Substitutions in a nanobody against a Streptomyces STAS domain

The target is a STAS domain-containing protein from Streptomyces: MGTRIALSPGGRAATLTVDSDIDDRARPGIESAAARLPFTVRYLTLDLARVDFVDSSLLHVLRTVDLSVSGRGGLLRVRGLRPQPSRLLTLAADLWPEARWQAYAATAGSN

The starting nanobody, numbered sequentially rather than by an antibody scheme, is: QVQLQESGGGLVQSGGSLRLSCAASRNFSILSAIGWYRQAPGNQRELVASIRFSGSTNYVDSVKGRFTISRDIAENTVYLQMNSLNPEDTAVYYCKGELKLFDNSKDYWGKGTQVTVSS

Co-folded model of the target and the binder:
């Protein structure tokens, strides 16, 4: 399963790139990769540009990773949402309007 | 907000086959699992089979080898192929979508479709 980590030269930023569908089989690898990031990482980008299809596992991944990063004072950004993952986040925002799902959907198309 | 609509029920002779369909109104991949339940008169609703988006399946022992659950992601549809039917399979069959996110859960039910197996 294709999850790759790239660190900035100073170790304060990281990009976590996912190369597979996000389902219950991919979820542990993604969360494990995020958990192994150096504590110095303050800015994490989750790059989903190669992810065509997701189920509700995306919601679990986002919450788990966001809690981990924000718990150390960092920020999580999502990049490259394709149409189906974007529609899933929009539906999640409808179902749980007080959660942050809409924020991820709104920012993912900008680069 | 997810609506589920069953179809494909009917009357069939013992030993026959039916295929049930469950169409979802929206992207069903937000659901953790979709499954089929059945309820005979006077009984409680019981699990028959379930499937996850990944394709993982689960069956109750009484239908093993006879029933097959599958899904078509593009059509937002889950199927239950029922072979070698016998009168004990007579019931209303309901589609259920399950959504779990941490400690929150929601269940979505279809209205049901009647399956009647004559001897």
């Amino acid at each position: 399963m294709g999850t790759r980590i790239a660190l900035s030269p100073g170790g304060r930023a990281a990009t976590l790139t996912v190369d597979s569908d996000i389902d219950d089989r991919a979820r542990p690898g993604i969360e494990s990769a995020a958990a192994r990031l150096p504590f110095t990482v303050r800015y994490l980008t989750l790059d989903l540009a190669r992810v065509d299809f997701v189920d509700s596992s995306l919601l679990h991944v986002l919450r788990t990773v966001d809690l981990s990063v924000s718990g150390r004072g960092g920020l999580l950004r999502v990049r490259g949402l394709r149409p189906q993952p974007s529609r899933l986040l929009t539906l999640a925002a409808d179902l749980w309007p007080e959660a942050r799902w809409q924020a991820y959907a709104a920012t993912a198309g900008s680069n | 907000q997810v609506q589920l609509q069953e179809s494909g029920g009917g009357l069939v002779q013992s030993g026959g086959s039916l295929r049930l369909s469950c169409a979802a109104s929206r992207n069903f991949s937000i659901l953790s699992a979709i499954g089929w339940y059945r309820q005979a008169p006077g009984n409680q609703r019981e699990l028959v089979a379930s499937i996850r988006f990944s394709g993982s399946t689960n069956y109750v022992d009484s239908v093993k080898g006879r029933f097959t659950i599958s899904r078509d992601i593009a059509e937002n549809t889950v199927y239950l192929q029922m072979n070698s039917l016998n009168p004990e399979d007579t019931a209303v069959y309901y589609c259920k979508g399950e959504l779990k996110l941490f400690d929150n859960s929601k269940d979505y039910w279809g209205k049901g479709t009647q399956v009647t197996v004559s001897s």

All structures and binding outcomes here come from computation, and none has been measured.

The first variant makes L31F in the binder's CDR1, where Leu31 only grazes the target's Ser56. It is expected to be a stronger binder and becomes the running best. Phe31 also just grazes Ser56, and the binder's Ile30 loses contact with the target's Leu59 and Ala92. The contacts do not explain the gain, though the larger ring may help shape the loop.

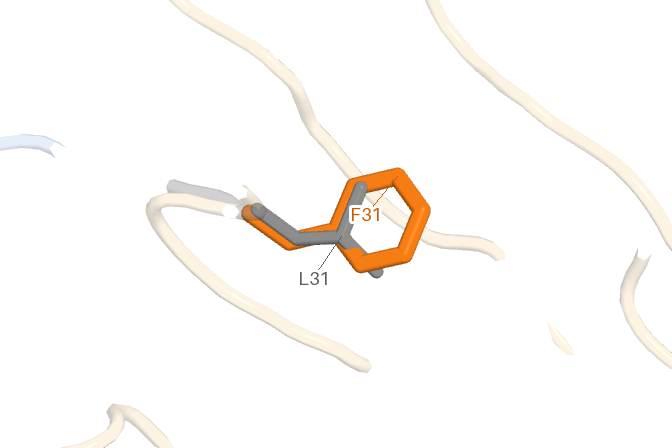
L31F is shown with the old side chain in gray and the new in orange; target residues, blue in these close-ups, are too distant to appear here. Each close-up shows one of several predicted models, with close polar atoms joined by dashes; the text goes by what most predictions agree on, which may be fewer bonds.

The next variant combines N27M and S29N in CDR1 with L101Q in CDR3. Asn27 brushes the target's Gln84, Arg87, Leu88 and Leu91. Ser29 rests against the target's Asp55 and hydrogen-bonds to Gln84 and the backbones of Val54 and Ser56, while Leu101 lies against the target's Leu59, His60 and Trp96. The variant is expected to be a far weaker binder and is dropped. It has no reliable placement on the target. Crowding at 29 or a polar amide in place of the greasy Leu101 could be responsible.

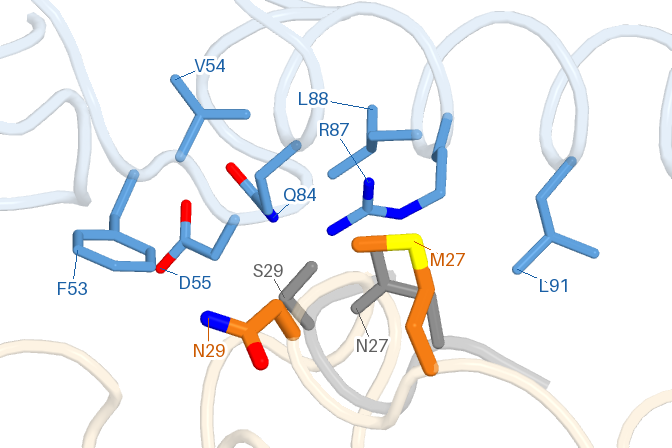
S29N and N27M are shown near the target's Phe53, Val54, Asp55, Gln84, Arg87, Leu88 and Leu91.

N27G alone removes the side chain that brushes the target's helix from Gln84 to Leu91. A stronger binder is expected, and Gly27 joins Phe31 in the running best. The glycine makes no lasting target contact, and the binder's Ser29 loses its hydrogen bond to the target's Val54. Asn27 apparently contributes little, but the contacts leave the improvement unexplained.

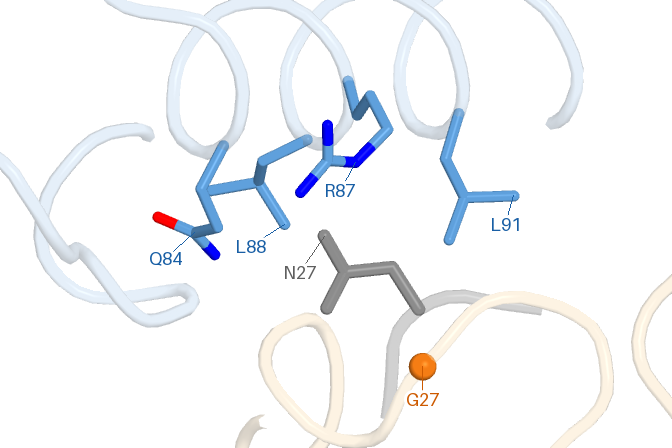
N27G is shown beside the target's Gln84, Arg87, Leu88 and Leu91.

S29L replaces the CDR1 serine that now touches the target's Asp55 and hydrogen-bonds to Ser56 and Gln84. This variant is expected to be a weaker binder, so Ser29 stays. Leu29 keeps the backbone bond to Ser56, but leaves Asp55 and merely leans on Gln84. The target's Asp23 also trades contact with the binder's Ser54 for the binder's Phe53. Leucine has no hydroxyl, and its bulk probably suits this polar spot poorly.

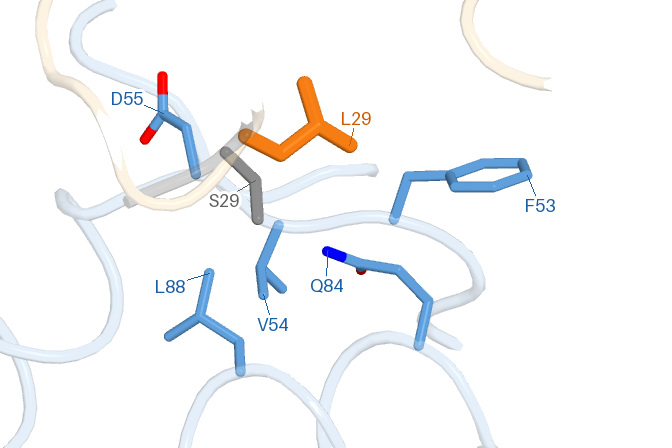
S29L is shown with the target's Phe53, Val54, Asp55, Gln84 and Leu88.

I30L in CDR1 comes paired with F53Y in CDR2. Ile30 sits against the target's Leu88 and Leu91, and the binder's Phe53 against the target's own Phe53, Val54 and Asp55. The pair is expected to give a much weaker binder and is not kept. No dependable complex emerges. Both changes are chemically modest, so either the branching at 30 or the added hydroxyl at 53 may matter greatly.

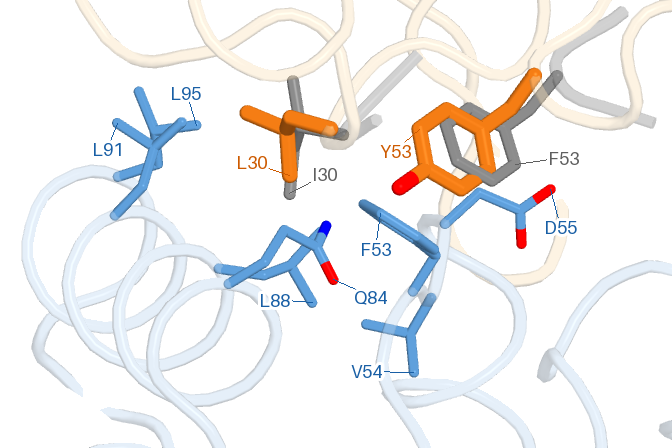
I30L and F53Y are shown among the target's Phe53, Val54, Asp55, Leu88 and Leu91.

Another variant joins F31L in CDR1 to F102L and N104G in CDR3. Phe31 skims the target's Ser56, Phe102 lies against His60, Arg63 and Trp101, and Asn104 lightly touches Trp96. The expectation is a far weaker binder, and the running best stands. The binding position becomes uncertain. Reverting position 31 undoes an earlier gain, and leucine at 102 may cover less surface than the ring, but their shares cannot be separated.

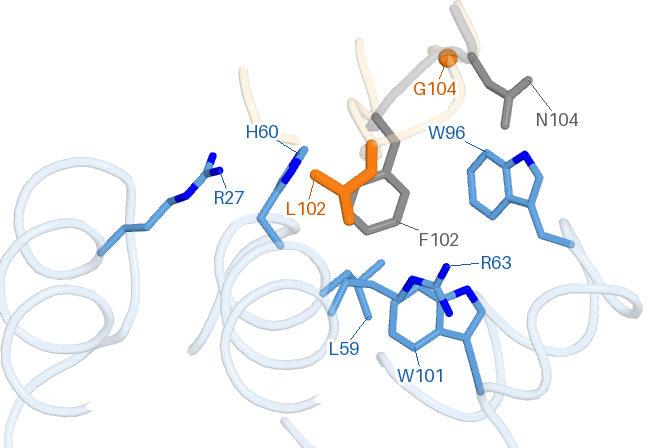
F102L and N104G are shown near the target's Leu59, His60, Arg63, Trp96 and Trp101.

S29H, I30Y and L101S alter the binder's hydrogen-bonding Ser29, the Ile30 beside the target's Leu88 and Leu91, and the Leu101 beside its Leu59, His60 and Trp96. Together they are expected to make a much weaker binder, and none is retained. The model cannot settle on a complex. Two rings may crowd CDR1, while serine at 101 would give up hydrophobic contact.

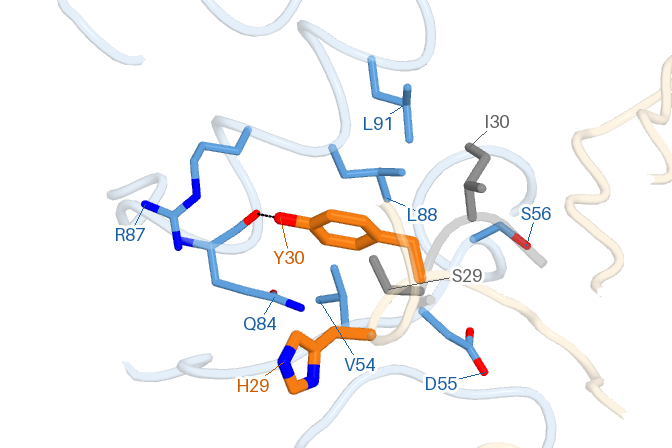
I30Y and S29H are shown with the target's Val54, Asp55, Ser56, Gln84, Leu88 and Leu91.

S32P, F53Y and L99Y change a residue in each CDR. Ser32 grazes the target's Ser56, the binder's Phe53 meets the target's Phe53 to Asp55, and Leu99 rests on Trp96. This variant is expected to be a far weaker binder and is set aside. It finds no trustworthy position. Tyr53 again falls under suspicion, although proline could distort CDR1 and Tyr99 could be too large.

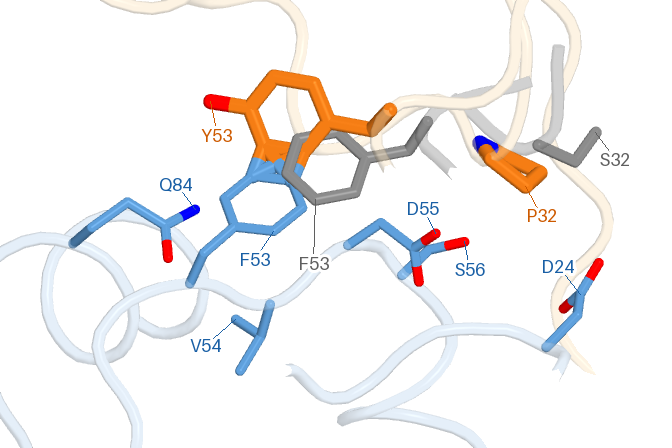
F53Y and S32P are shown near the target's Asp24, Phe53, Val54, Asp55 and Ser56.

S29R puts a long, positive side chain where the binder's serine meets the target's Asp55, Ser56 and Gln84. A much weaker binder is expected, so the serine remains. No convincing complex forms, even with the acidic Asp55 nearby. The site probably lacks room for arginine.

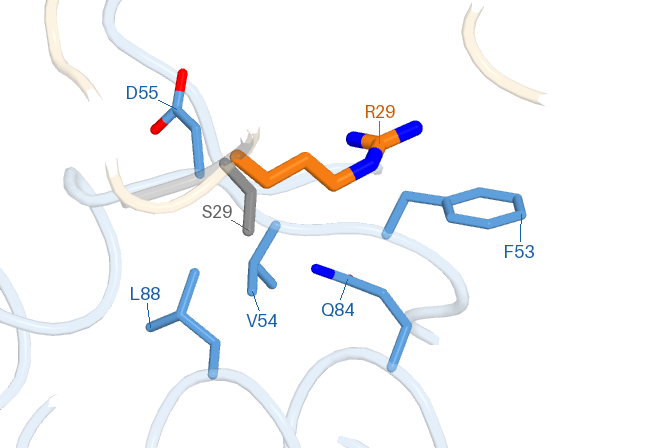
S29R is shown beside the target's Phe53, Val54, Asp55, Gln84 and Leu88.

R26F in CDR1 and R52G in CDR2 replace two arginines. Arg26 lies along the target's Leu91 and forms a salt bridge with Asp94, while Arg52 forms one with Asp24. The variant is expected to be a far weaker binder and is discarded. Its placement is unresolved. Losing either charge pair might be the cause, as might the ring at 26 or a looser CDR2.

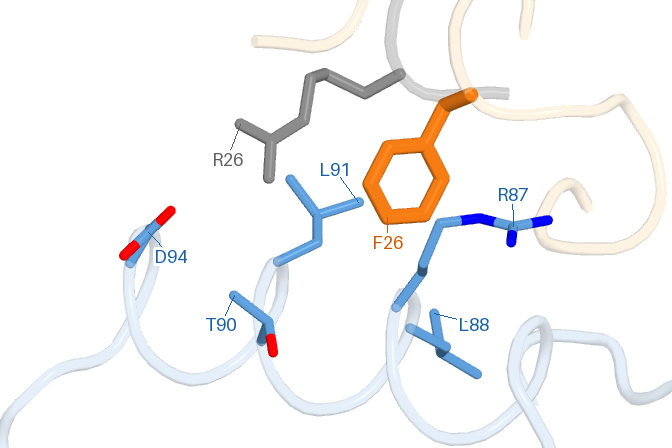
R26F is shown with the target's Arg87, Leu88, Thr90, Leu91 and Asp94.

S29D brings a negative charge to the CDR1 position that touches the target's Asp55 and bonds to Ser56 and Gln84. It is expected to be a much weaker binder, leaving the running best unchanged. No reliable arrangement is found. Repulsion from Asp55 is plausible, but since leucine and arginine also lose ground, the broader preference seems to be for something small, neutral and polar.

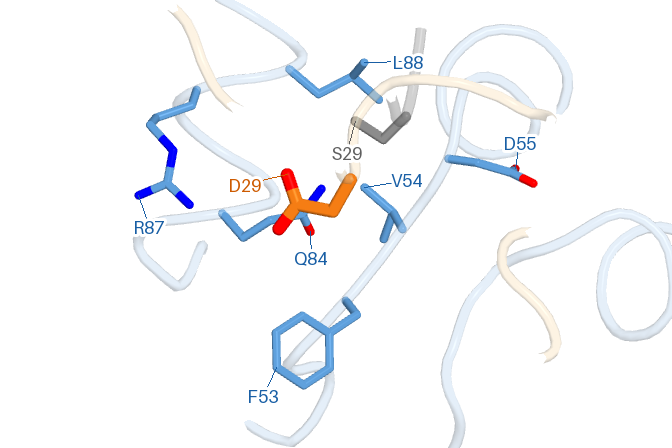
S29D is shown near the target's Phe53, Val54, Asp55 and Gln84.

I30V shortens the CDR1 side chain against the target's Leu88 and Leu91, and F102D replaces the CDR3 ring against His60, Arg63 and Trp101. The result is expected to be a far weaker binder and goes no further. The model offers no firm placement. Aspartate could in principle pair with Arg63, but both substitutions remove nonpolar surface, which may matter more.

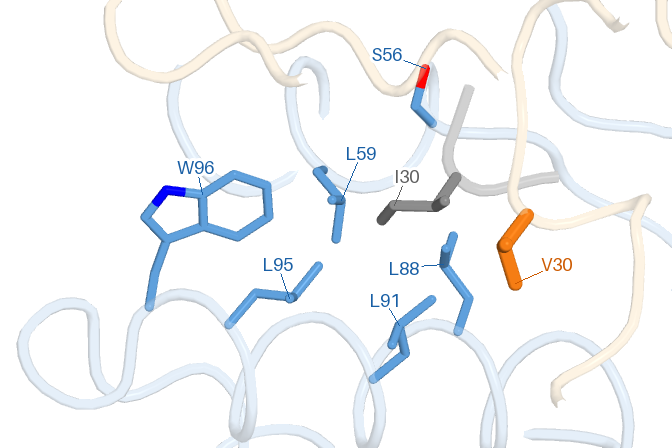
I30V is shown among the target's Leu59, Leu88, Leu91, Leu95 and Trp96.

G27Q, F53M and K106R come together, in CDR1, CDR2 and CDR3 respectively. Gly27 and Lys106 have no persistent target contact at this stage, and the binder's Phe53 touches the target's Phe53, Val54 and Asp55. This variant is expected to be a stronger binder, and all three enter the running best. Gln27 hydrogen-bonds to the target's Gln84 and the backbone of Arg87, and lies against Arg87 and Leu88. Met53 still meets the target's Phe53 and Asp55, while Arg106 rests on Trp96 and bonds to the backbone of Leu95. The binder's Ser29 regains its bond to Val54 and touches the target's Phe53. The reach of the new polar side chains may help, though no single substitution can be credited.

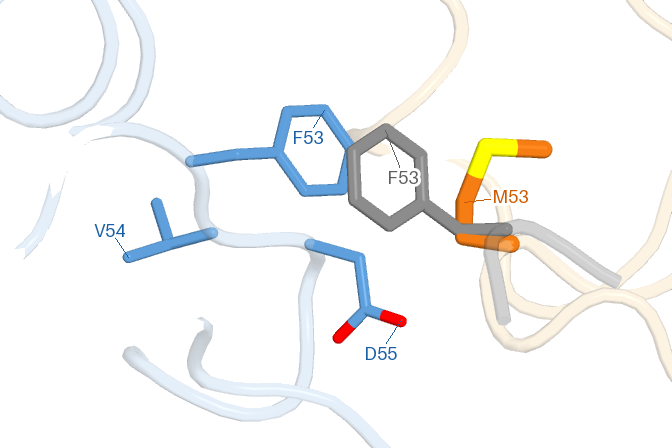
F53M is shown against the target's Phe53, Val54 and Asp55.

R26V replaces the CDR1 arginine that touches the target's Leu91 and pairs with Asp94. The variant is expected to be about as strong a binder as the running best, which keeps Arg26. Val26 holds the Leu91 contact without the salt bridge. That charge pair therefore seems dispensable, perhaps because water competes for it.

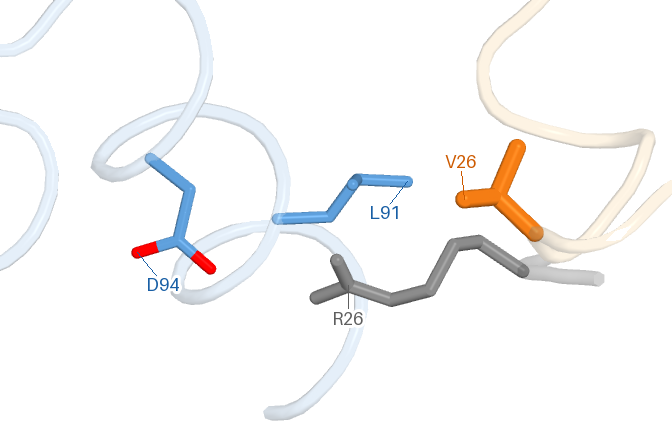
R26V is shown beside the target's Leu91 and Asp94.

N104D and S105K change neighbors in CDR3, where Asn104 just reaches the target's Trp96 and Ser105 has no regular partner. A stronger binder is expected, and both are carried forward. Asp104 now sits against Trp96 and hydrogen-bonds to it, Lys105 stays clear of the target, and the binder's framework Val2 gains contact with Leu91. A carboxylate is a good acceptor for tryptophan's ring NH, which may explain the gain, though Lys105 could contribute indirectly.

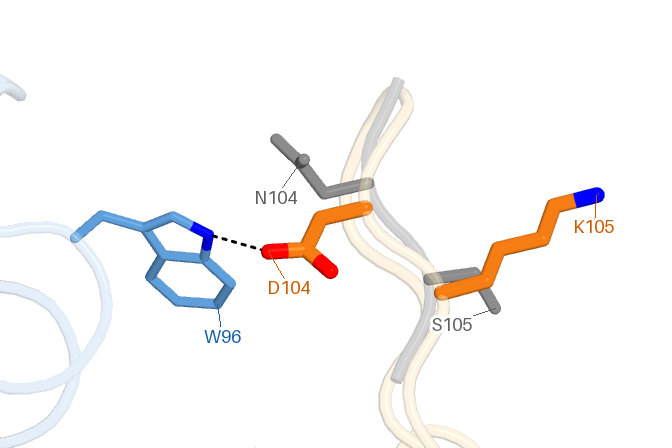
N104D and S105K are shown with the target's Trp96.

S29R, I30S and L101G are applied together. Ser29 touches the target's Phe53 and Asp55 and bonds to Val54, Ser56 and Gln84. Ile30 meets its Leu88 and Leu91, and Leu101 its Leu59, His60, Trp96 and Trp101. The variant is expected to be a far weaker binder and is not adopted. It cannot be placed with confidence. Arg29 alone was already very costly, so the price of removing the two hydrophobic side chains is unknown.

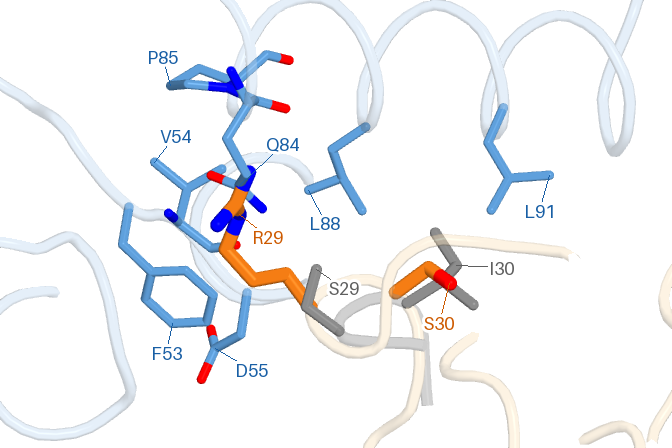
S29R and I30S are overlaid on the earlier design's pose, near the target's Phe53, Val54, Asp55, Gln84, Leu88 and Leu91.

R26H and S29H put histidines in CDR1, replacing the arginine at the target's Leu91 and Asp94 and the serine bonded to Val54, Ser56 and Gln84. A much weaker binder is expected, and the running best holds. His26 keeps only the Leu91 contact. His29 touches Val54 and Asp55 and keeps the backbone bond to Ser56, but loses those to Val54 and Gln84. The binder's Gln27 now leans on Gln84, and its Val2 leaves Leu91. Since Val26 managed without the salt bridge, His29 is the likelier cause.

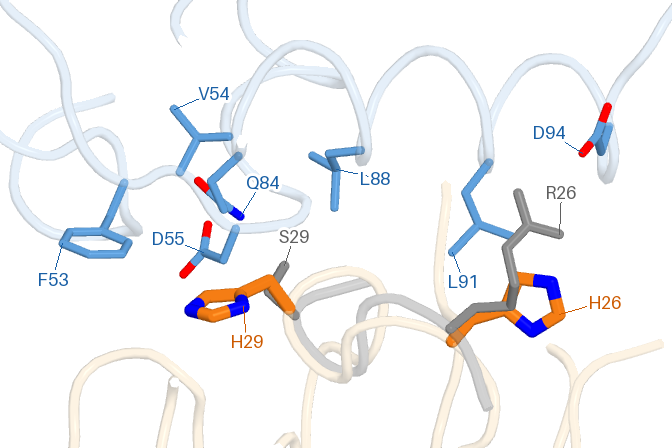
S29H and R26H are shown with the target's Val54, Asp55, Gln84, Leu91 and Asp94.

The best design overall carries N27Q, L31F, F53M, N104D, S105K and K106R. It is expected to be a far stronger binder than the start, with a moderately confident modelled interface. Its sequence is: QVQLQESGGGLVQSGGSLRLSCAASRQFSIFSAIGWYRQAPGNQRELVASIRMSGSTNYVDSVKGRFTISRDIAENTVYLQMNSLNPEDTAVYYCKGELKLFDDKRDYWGKGTQVTVSS

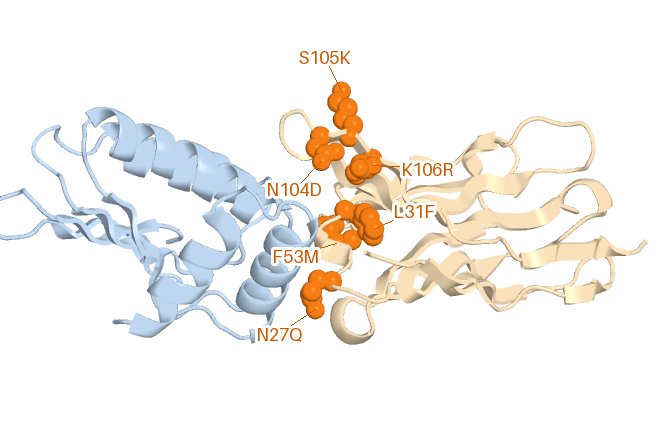
The whole final complex is shown with the target pale blue, the binder pale orange and the side chains that differ from the start as orange spheres.

The predictions favor a small, neutral hydrogen-bonding residue at binder position 29, where serine links the target's Val54, Ser56 and Gln84. They also favor hydrophobic side chains along the target's helices: Ile30 against Leu88 and Leu91, Leu99 against Trp96, Leu101 against Leu59, His60, Trp96 and Trp101, and Phe102 against His60, Arg63 and Trp101. These positions changed only in combinations, so their individual importance is less certain.

Around that core, the favored design has the binder's Gln27 bonding to the target's Gln84, Asp104 to Trp96, Arg52 pairing with Asp24, and Met53 resting on Asp55. Phenylalanine is preferred to leucine at 31 despite little contact, while position 26 accepts arginine or valine against Leu91. The predictions weigh most clearly against bulk or charge at 29, and more tentatively against tyrosine at 53, the loss of Arg52, and smaller or more polar side chains at 30, 101 and 102.